# Editing a nanobody against a bacterial glutathione peroxidase

This site on a glutathione peroxidase from Alphaproteobacteria poses a problem of mixed chemistry. Aromatic rings lie among amides, charged side chains and exposed backbone, spread over helices and loops. A binder has to cover the rings while compensating the polar groups beside them for the water they lose.

Target sequence: MRQKHISRRIWLNGLIAIGIAQIIIGRAAMAGDQATGDAYQFEFAALDGGKLPLSAWRGHPILVVNTASFCGYTPQYRDLEALWKQYRDRGVIVLGVPSNDFGQQEPGSATEIKQFCETNYDVDFPLTEKYRVVGADAHPFYRWAAGVLGEGGAPRWNFHKYLIGANGQLAGTWPSGVRPTDKAITGEIDTALAGK

Starting nanobody (VHH): QWQLVESGGGLVQAGGSLRLSCTASGFDISEFGMAWYRQTAGNEREWVAFISESDITMYAKSVKGRFTISRDNAKNTVYLQMNSLKPEDTAVYYCATSEGGGEDGDHTHWGQGTPVTVSS

In silico complex, binder last:
């Protein structure tokens, strides 16, 4: 792997193979105290009270979207609701995460955000409390997703999408301009459902 | 070219009232949410009020019950009725809207601002 695609009588080579036993210890130490590094380690507070641990949806694909009430992309709430209605009976979760991080476009209280979403878009998929989604103070889920994807993996604006597959791993990411009902997103959701 | 022009600011005694206007050009306000922000010297802009394209309103706690946002789509104009004004309401007031569709996010359009001074 590290060395080019070479065929050698390699596998047992030696010396570093001897050091491999010690390297294996290092891998075991990483695995011992950490979760698998999947999304199920994270929990949000619900907008209307209570808790939303992602582990409650283990085995179910989860589309996570940071949202705002005063944004040019806010009509995408309609697409999210349509996607939720299309997929919820097949075990797909849509999770909205309100955030004021981009342009101060979610300044309202939890009660005001809830009323806005329900009245304007008939939203009935889960919503979290308002969170930071970028930077050092971002919710741990968002720091994890950015870490998995590397630089440029964090949301750049409102209505960024992450798909968590049925195995709890990050399966997709899309910027604000990709509508939730776009084939790029629904195709990955269908793939995640097929792998259940 | 999207433009927002605020008017109606001025000097008023505490307890008094003002009505701010924001006239838009280059777009139809009926299709967008509209907001008022305010700014004091040395501070970031502070959200004051929002009205959705469907006339759902939200207010900052400091102004709720005293300020009313409304709009007249036929005049392409958004209003902020400010009653029971306090010296703390002294600021430059900005109208804003947000245009989606950019590759790097949406673009927020701001007016030039209208100053409001509330004397004690």
């Amino acid at each position: 792997m590290r060395q080019k695609h070479i065929s050698r009588r390699i596998w047992l080579n030696g010396l570093i193979a001897i050091g491999i036993a010690q390297i294996i210890i290092g891998r075991a130490a990483m695995a011992g105290d950490q979760a698998t590094g999947d999304a199920y380690q994270f929990e949000f507070a619900a907008l209307d009270g209570g808790k939303l641990p992602l582990s409650a949806w283990r085995g179910h694909p989860i589309l996570v979207v940071n949202t705002a009430s005063f944004c040019g992309y806010t009509p995408q709430y309609r697409d999210l609701e349509a996607l939720w209605k299309q997929y919820r009976d097949r075990g797909v979760i849509v999770l909205g995460v309100p955030s004021n991080d981009f342009g101060q476009q979610e300044p309202g209280s939890a009660t005001e955000i809830k009323q806005f979403c329900e009245t304007n878009y008939d939203v009935d998929f889960p919503l979290t409390e308002k969170y930071r989604v970028v930077g050092a103070d971002a919710h741990p889920f968002y720091r994890w997703a950015a870490g998995v994807l590397g630089e440029g993996g964090a949301p750049r604006w409102n209505f960024h999408k992450y798909l968590i597959g049925a195995n709890g791993q990050l399966a997709g990411t899309w910027p604000s301009g990709v509508r939730p009902t776009d084939k790029a997103i629904t195709g990955e959701i269908d793939t995640a459902l097929a792998g259940k | 070219q999207w433009q927002l022009v605020e008017s109606g600011g001025g000097l008023v005694q505490a307890g008094g009232s003002l009505r701010l206007s924001c006239t838009a050009s280059g777009f139809d306000i009926s299709e967008f949410g509209m907001a008022w922000y305010r700014q004091t010297a040395g501070n970031e802009r502070e959200w004051v009020a929002f009205i959705s394209e469907s006339d759902i309103t939200m207010y900052a706690k400091s102004v709720k019950g005293r300020f009313t946002i409304s709009r007249d789509n036929a005049k392409n104009t958004v209003y902020l009725q400010m009653n029971s004004l306090k010296p703390e309401d002294t600021a430059v007031y900005y109208c804003a809207t947000s245009e989606g569709g950019g590759e790097d996010g949406d673009h927020t359009h701001w007016g030039q601002g209208t100053p409001v001074t509330v004397s004690s």

All the structures and binding outcomes here are computed, with nothing measured at the bench. Numbering is sequential along each chain and follows no antibody scheme. Each candidate is compared with the parent sequence, meaning the best design up to that point.

## Met58→Phe

Met58, in the binder's CDR2, lies against Glu112 and Phe116 on a target helix. With phenylalanine here, predicted affinity falls, and Met58 stays. The candidate has no reliable bound model, but a rigid ring may fit poorly where a flexible chain can follow the helix surface.

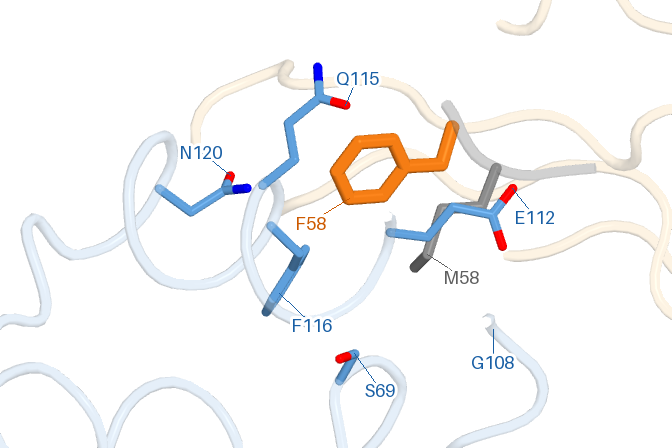
Met58→Phe is shown with the old side chain in gray, the new one in orange and target residues, including Glu112 and Phe116, in blue. The close-ups each come from a single predicted structure, whose polar contacts are dashed; only those that persist from model to model count as bonds in the text.

## Glu53→Phe

Glu53 in CDR2 forms a hydrogen bond with the target's Tyr121. Phenylalanine is expected to enhance affinity, and it enters the parent sequence.

The ring rests against target Asn120 and Tyr121, and covering them probably repays more than an exposed hydrogen bond does. Other binder residues gain contacts too: the Ser54 backbone bonds to target Asn120, Ile56 reaches target Gln115, and Asp106 meets target Cys71.

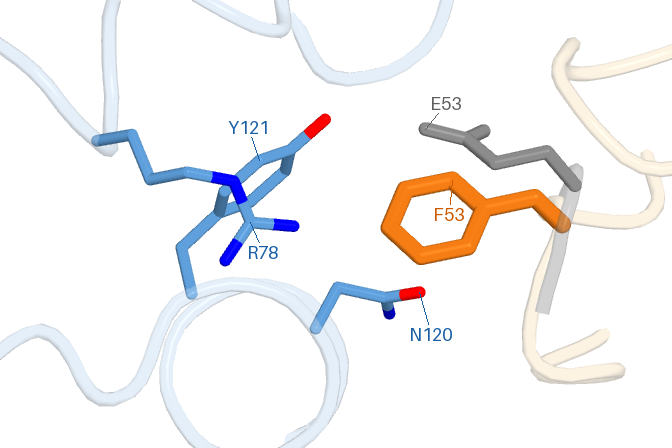
Glu53→Phe is shown beside target Arg78, Asn120 and Tyr121.

## Ser52→Asp

Ser52 in CDR2 sits against target Phe116 and hydrogen-bonds to target Asn120. Aspartate is predicted to be severely damaging and is not kept. No dependable pose emerges. A likely cause is the cost of pressing a carboxylate against an aromatic ring, where the small, neutral hydroxyl fits and can either donate or accept a hydrogen bond.

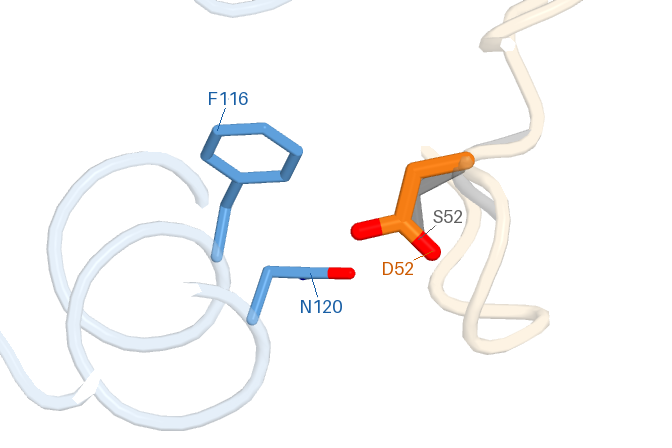
Ser52→Asp is overlaid on the parent's pose, with target Phe116 and Asn120.

## Asp106→Leu

Asp106 in CDR3 nestles among the target's Cys71, Gly72, Tyr73 and Trp157, hydrogen-bonding to the Gly72 backbone and to target Gln105 and Trp157. Predicted affinity falls sharply with leucine, so aspartate remains. The complex cannot be modelled with confidence. Leucine has a similar branched shape but no polar side-chain atoms, which presumably leaves those target groups without a partner.

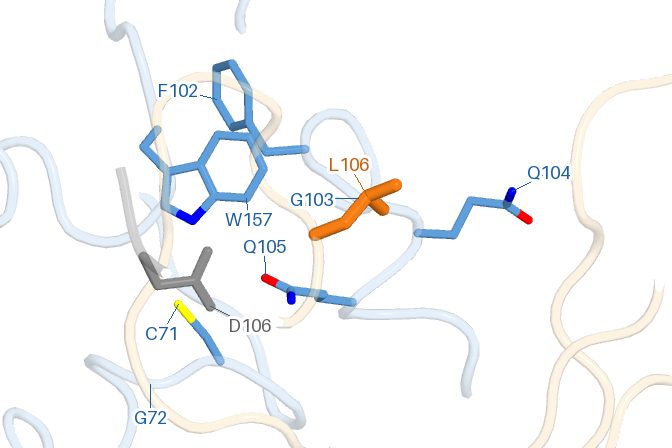
Asp106→Leu is laid onto the parent's pose, near target Cys71, Gly72, Gln105 and Trp157.

## Phe53→Tyr

This edit adds a hydroxyl to the CDR2 ring that covers target Asn120 and Tyr121. The predicted effect is negative, and the parent sequence keeps Phe53. The candidate's placement is uncertain, so contacts cannot explain the loss. Perhaps the ring tip has no room or partner for a hydroxyl.

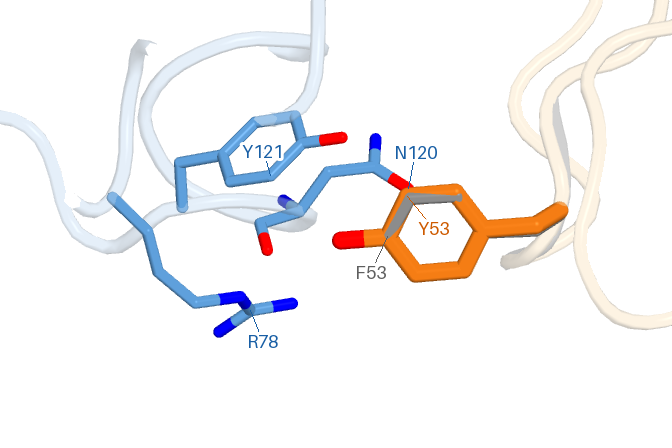
Phe53→Tyr is superimposed on the parent's pose, with target Arg78, Asn120 and Tyr121.

## Phe53→Ser

Here the same ring, lying on target Asn120 and Tyr121, gives way to a small polar side chain. The edit is expected to reduce affinity and is dropped. There is no trustworthy pose to inspect, though serine is probably too short to cover the surface that phenylalanine does.

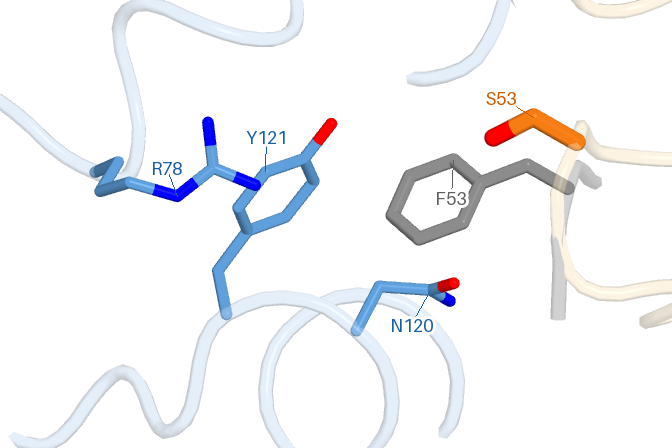
Phe53→Ser appears with target Arg78, Asn120 and Tyr121.

## Met58→Arg

Arginine puts a positive charge where Met58 of CDR2 touches target Glu112 and Phe116. It is predicted to be very harmful, and methionine is retained. Although a salt bridge to Glu112 looks plausible on paper, no convincing complex results. Taken with the phenylalanine candidate, this suggests that the position needs a slim, nonpolar chain.

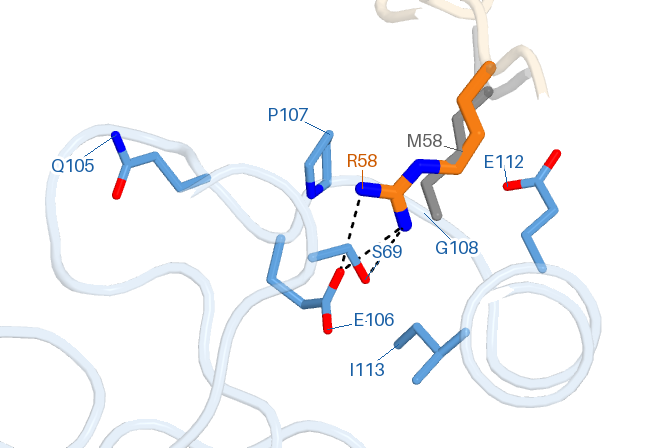
Met58→Arg is shown among target residues including Pro107, Glu112 and Ile113.

## Ile56→Val

Ile56 in CDR2 leans on Gln115, Phe116 and Thr119 of the target helix, and valine shortens it by one carbon. Predicted affinity rises, and Val56 is carried forward. Valine touches the same target residues, so the contacts do not account for the gain. The smaller side chain may simply settle against the helix with less strain.

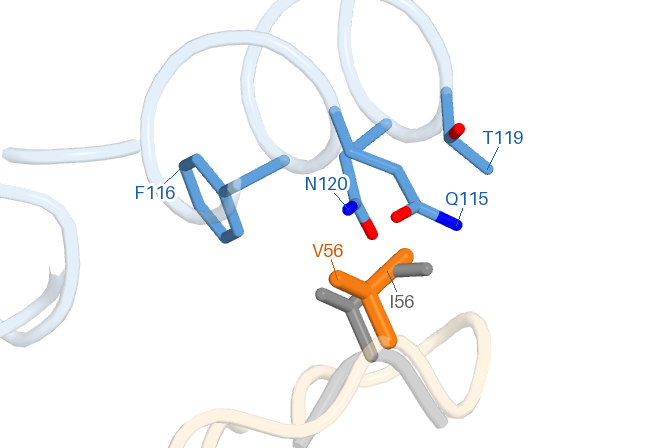
Ile56→Val is shown against target Gln115, Phe116, Thr119 and Asn120.

## Glu99→Ile

Glu99 in CDR3 only grazes target Gly72. Isoleucine is predicted to be harmless but brings no clear gain, so the parent sequence stands. The new side chain is just as marginal to Gly72, and the position probably lies too far from the target for its charge or hydrophobicity to matter much.

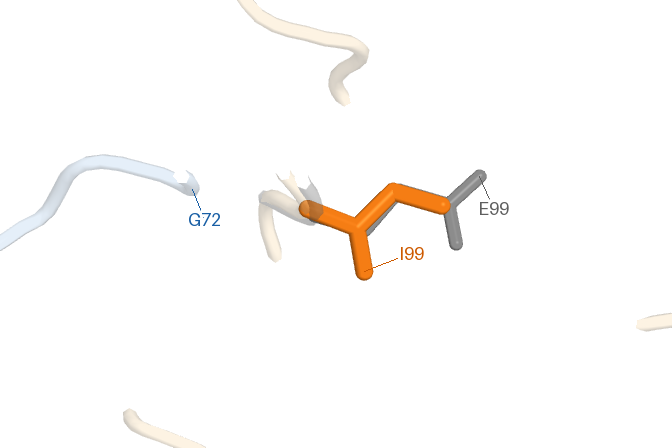
Glu99→Ile is shown near target Gly72.

## Asp106→Tyr

Tyrosine replaces the CDR3 carboxylate that bonds to the target's Gly72 backbone, Gln105 and Trp157. The predicted effect is strongly negative, and Asp106 stays. The binder finds no well-defined placement. Despite the aromatic neighbours on the target, a large ring probably cannot fit this niche or reproduce the hydrogen bonds of a compact carboxylate.

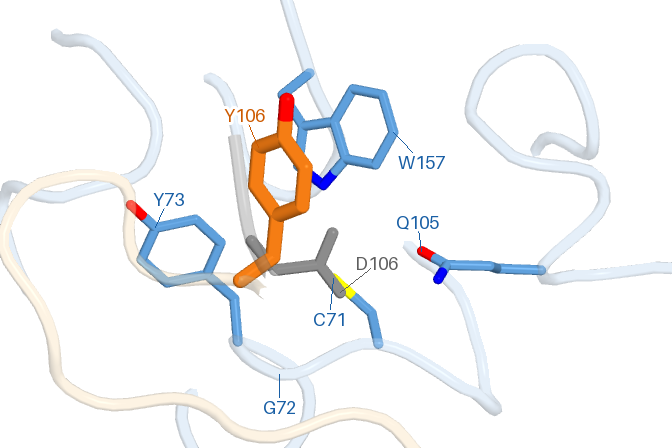
Asp106→Tyr appears among target Cys71, Gly72, Tyr73, Gln105 and Trp157.

## Gly101→Leu

Gly101 in CDR3 uses its backbone to hydrogen-bond to target Tyr73. Leucine is predicted to be tolerated, with about the same affinity, and is not adopted. The hydrogen bond disappears and leucine only brushes Tyr73, which suggests that this bond contributes little on its own.

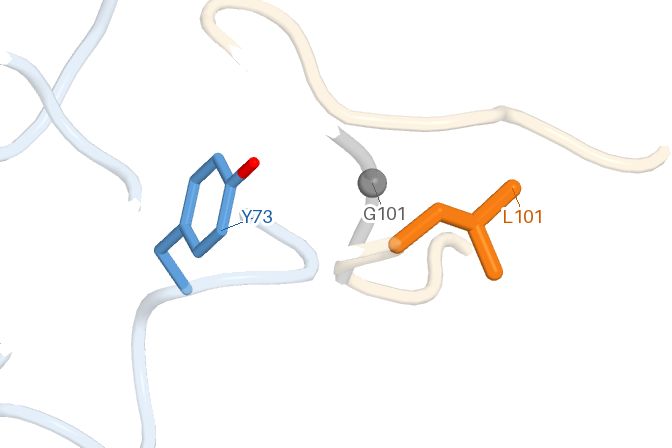
Gly101→Leu is shown beside target Tyr73.

## Ser52→Glu

Glutamate brings a longer acidic chain to the spot where Ser52 of CDR2 meets target Phe116 and bonds to target Asn120. Predicted affinity falls steeply, and serine is kept. As with aspartate, the bound arrangement is unresolved. Extra reach does not rescue an acid here, although these candidates cannot separate the cost of charge from that of size.

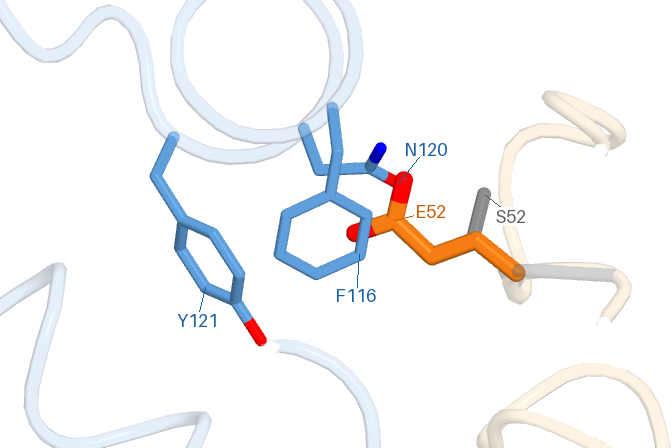
Ser52→Glu is overlaid on the parent's pose, with target Phe116, Asn120 and Tyr121.

## Gly101→Arg

This edit adds a long, positive side chain to the CDR3 glycine whose backbone bonds to target Tyr73. Predicted affinity is essentially unchanged, and Gly101 remains. Arginine preserves the backbone bond. Since leucine loses it and fares about the same, neither the bond nor the side chain seems decisive.

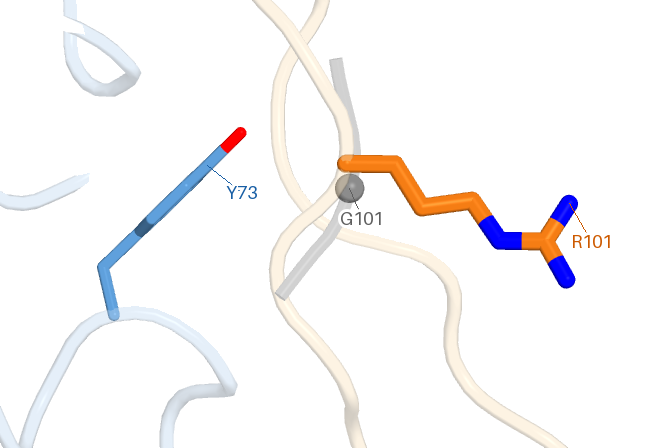
Gly101→Arg is shown with target Tyr73.

## Phe53→Leu

Leucine offers an aliphatic substitute for the CDR2 ring on target Asn120 and Tyr121. The edit is predicted to be harmful and is set aside. Leucine makes only glancing contact with either residue, so hydrophobicity alone appears insufficient. Alongside glutamate, serine and tyrosine, this points to a need for the reach and flat face of an unsubstituted ring.

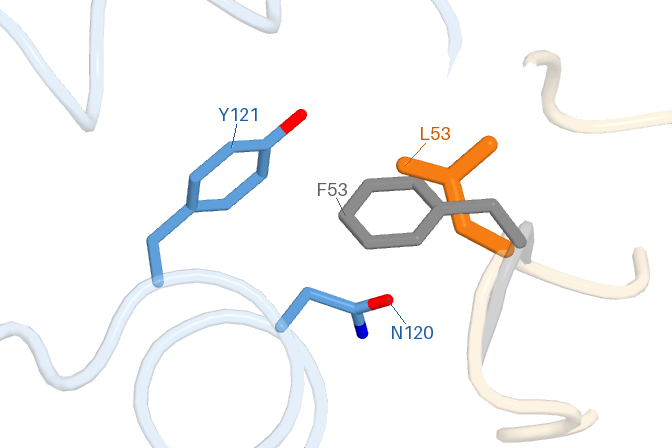
Phe53→Leu is shown with the parent binder laid onto the new pose, beside target Asn120 and Tyr121.

## Asp106→Asn

Asparagine keeps the shape of Asp106 but removes the charge from a group bonded to target Gly72, Gln105 and Trp157. It is expected to reduce affinity, though less than leucine or tyrosine, and is not carried forward.

The amide still fits against target Cys71, Gly72 and Trp157, but the hydrogen bonds and the contact with target Tyr73 are gone. The binder's Asp104 also loses its salt bridge to target Arg156. Shape seems enough to preserve the pose, while the carboxylate, which accepts hydrogen bonds at both oxygens, probably secures this part of CDR3.

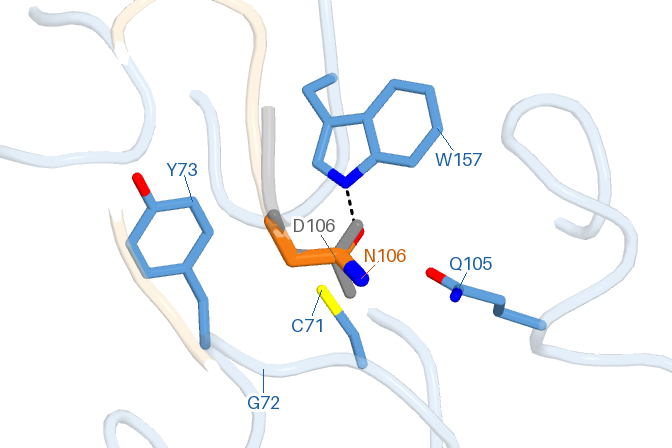
Asp106→Asn is shown with target Cys71, Gly72, Tyr73, Gln105 and Trp157.

## Gly33→Phe

Gly33 in CDR1 scarcely reaches target Phe70. With phenylalanine in its place, the predicted effect is negative, so glycine stays.

The new ring does contact target Phe70 and Cys71. However, the binder's Ala35 and Tyr37 lose their hold on Phe70, which now meets the binder's Trp47 and Met58. The added bulk appears to rearrange the packing around that ring, trading an existing fit for a poorer one.

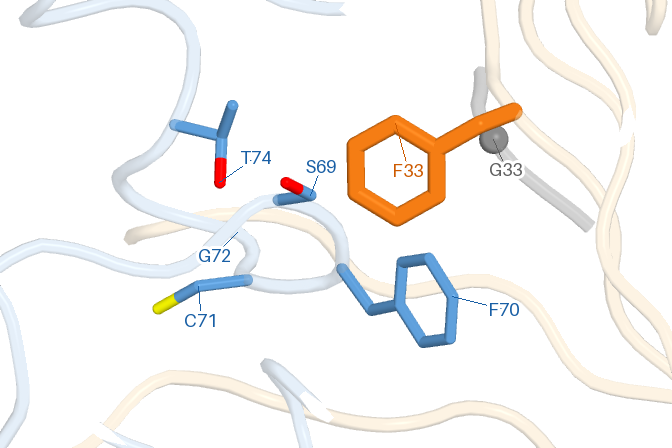
Gly33→Phe is shown beside target residues including Phe70 and Cys71.

## Ser54→Lys

Ser54 in CDR2 hydrogen-bonds to target Asn120 through both its side chain and its backbone. Lysine is predicted to be advantageous and joins the parent sequence.

It keeps the backbone bond and gives up the hydroxyl's, lying instead along target Thr119 and Asn120. Elsewhere, the backbone of framework Trp47 gains a bond to target Gln104, and the binder's Phe50 reaches target Ser69. Lysine forms no salt bridge in the model, so the benefit more likely comes from its long chain covering the helix.

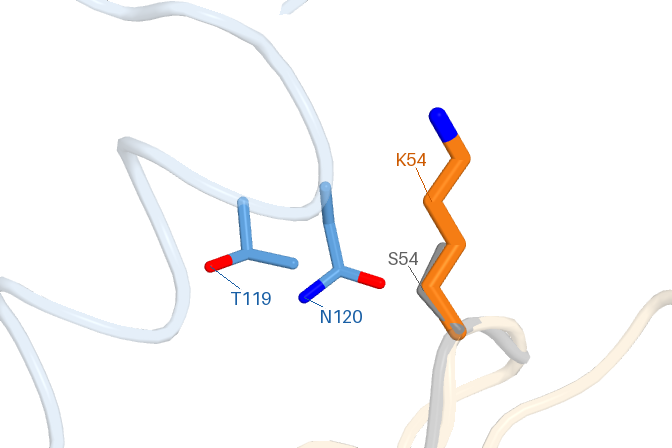
Ser54→Lys is shown against target Thr119 and Asn120.

## Gly102→Glu

Gly102 in CDR3 makes a backbone hydrogen bond to target Tyr73. The predicted effect of glutamate is neutral, and the parent sequence is unchanged. Glu102 hardly contacts Tyr73, and the bond from the binder's Trp47 backbone to target Gln104 is also lost. Neither interaction appears essential.

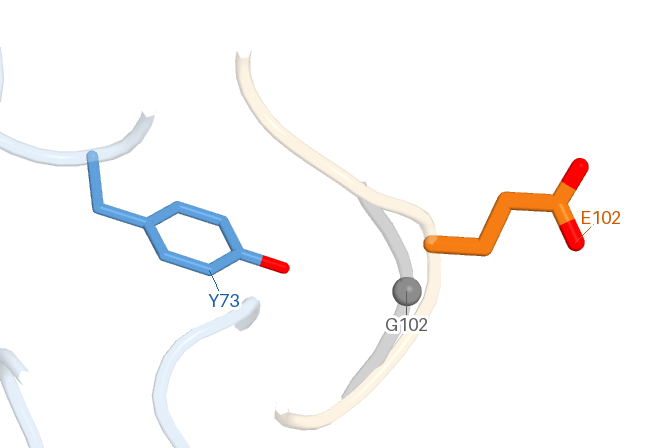
Gly102→Glu is shown near target Tyr73.

## Glu53→Phe/Ser54→Lys/Ile56→Val

The best design overall carries Glu53→Phe/Ser54→Lys/Ile56→Val, all in CDR2 and all facing the target's helical stretch from Gln115 to Tyr121. Together these edits are expected to enhance affinity greatly over the starting nanobody, and the interface is modelled with confidence.

Final sequence: QWQLVESGGGLVQAGGSLRLSCTASGFDISEFGMAWYRQTAGNEREWVAFISFKDVTMYAKSVKGRFTISRDNAKNTVYLQMNSLKPEDTAVYYCATSEGGGEDGDHTHWGQGTPVTVSS

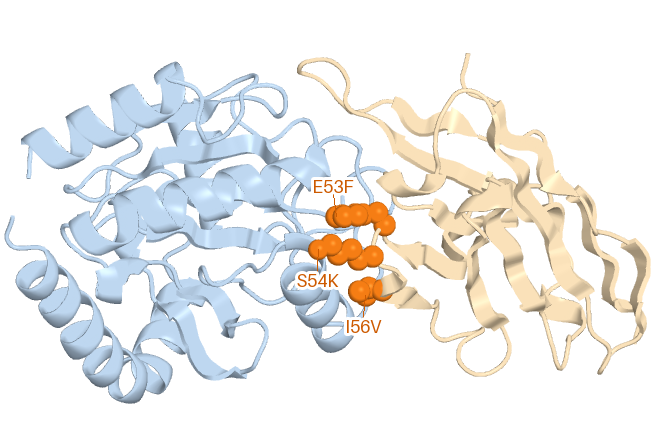
The whole final complex is shown with the target in pale blue, the binder in pale orange and the side chains of Glu53→Phe/Ser54→Lys/Ile56→Val as orange spheres.

## What this target wants from a binder

Along the target helix, the predictions favor closely fitted packing from CDR2. That means a plain aromatic ring at binder position 53 over target Asn120 and Tyr121, a long chain such as lysine at 54, and a compact valine at 56. Beside target Phe116, they favor a small, neutral serine at 52 and a flexible, nonpolar methionine at 58.

Among the target loops, they favor aspartate at binder position 106, bonded to target Gly72, Gln105 and Trp157. They also favor leaving target Phe70 seated against the binder's Ala35, Tyr37, Phe50 and Ala96, with glycine at 33. Modelled salt bridges join binder Lys64 to target Glu112 and binder Asp104 to target Arg156, though no candidate tests either alone.

The largest predicted penalties come from acids at binder position 52, arginine at 58, and leucine or tyrosine at 106. Phenylalanine at 33 or 58 is also best avoided, as are even close substitutes for Phe53 and Asp106. Positions 99, 101 and 102 accept the edits tried without predicted benefit, so they look like the places where the binder has most freedom.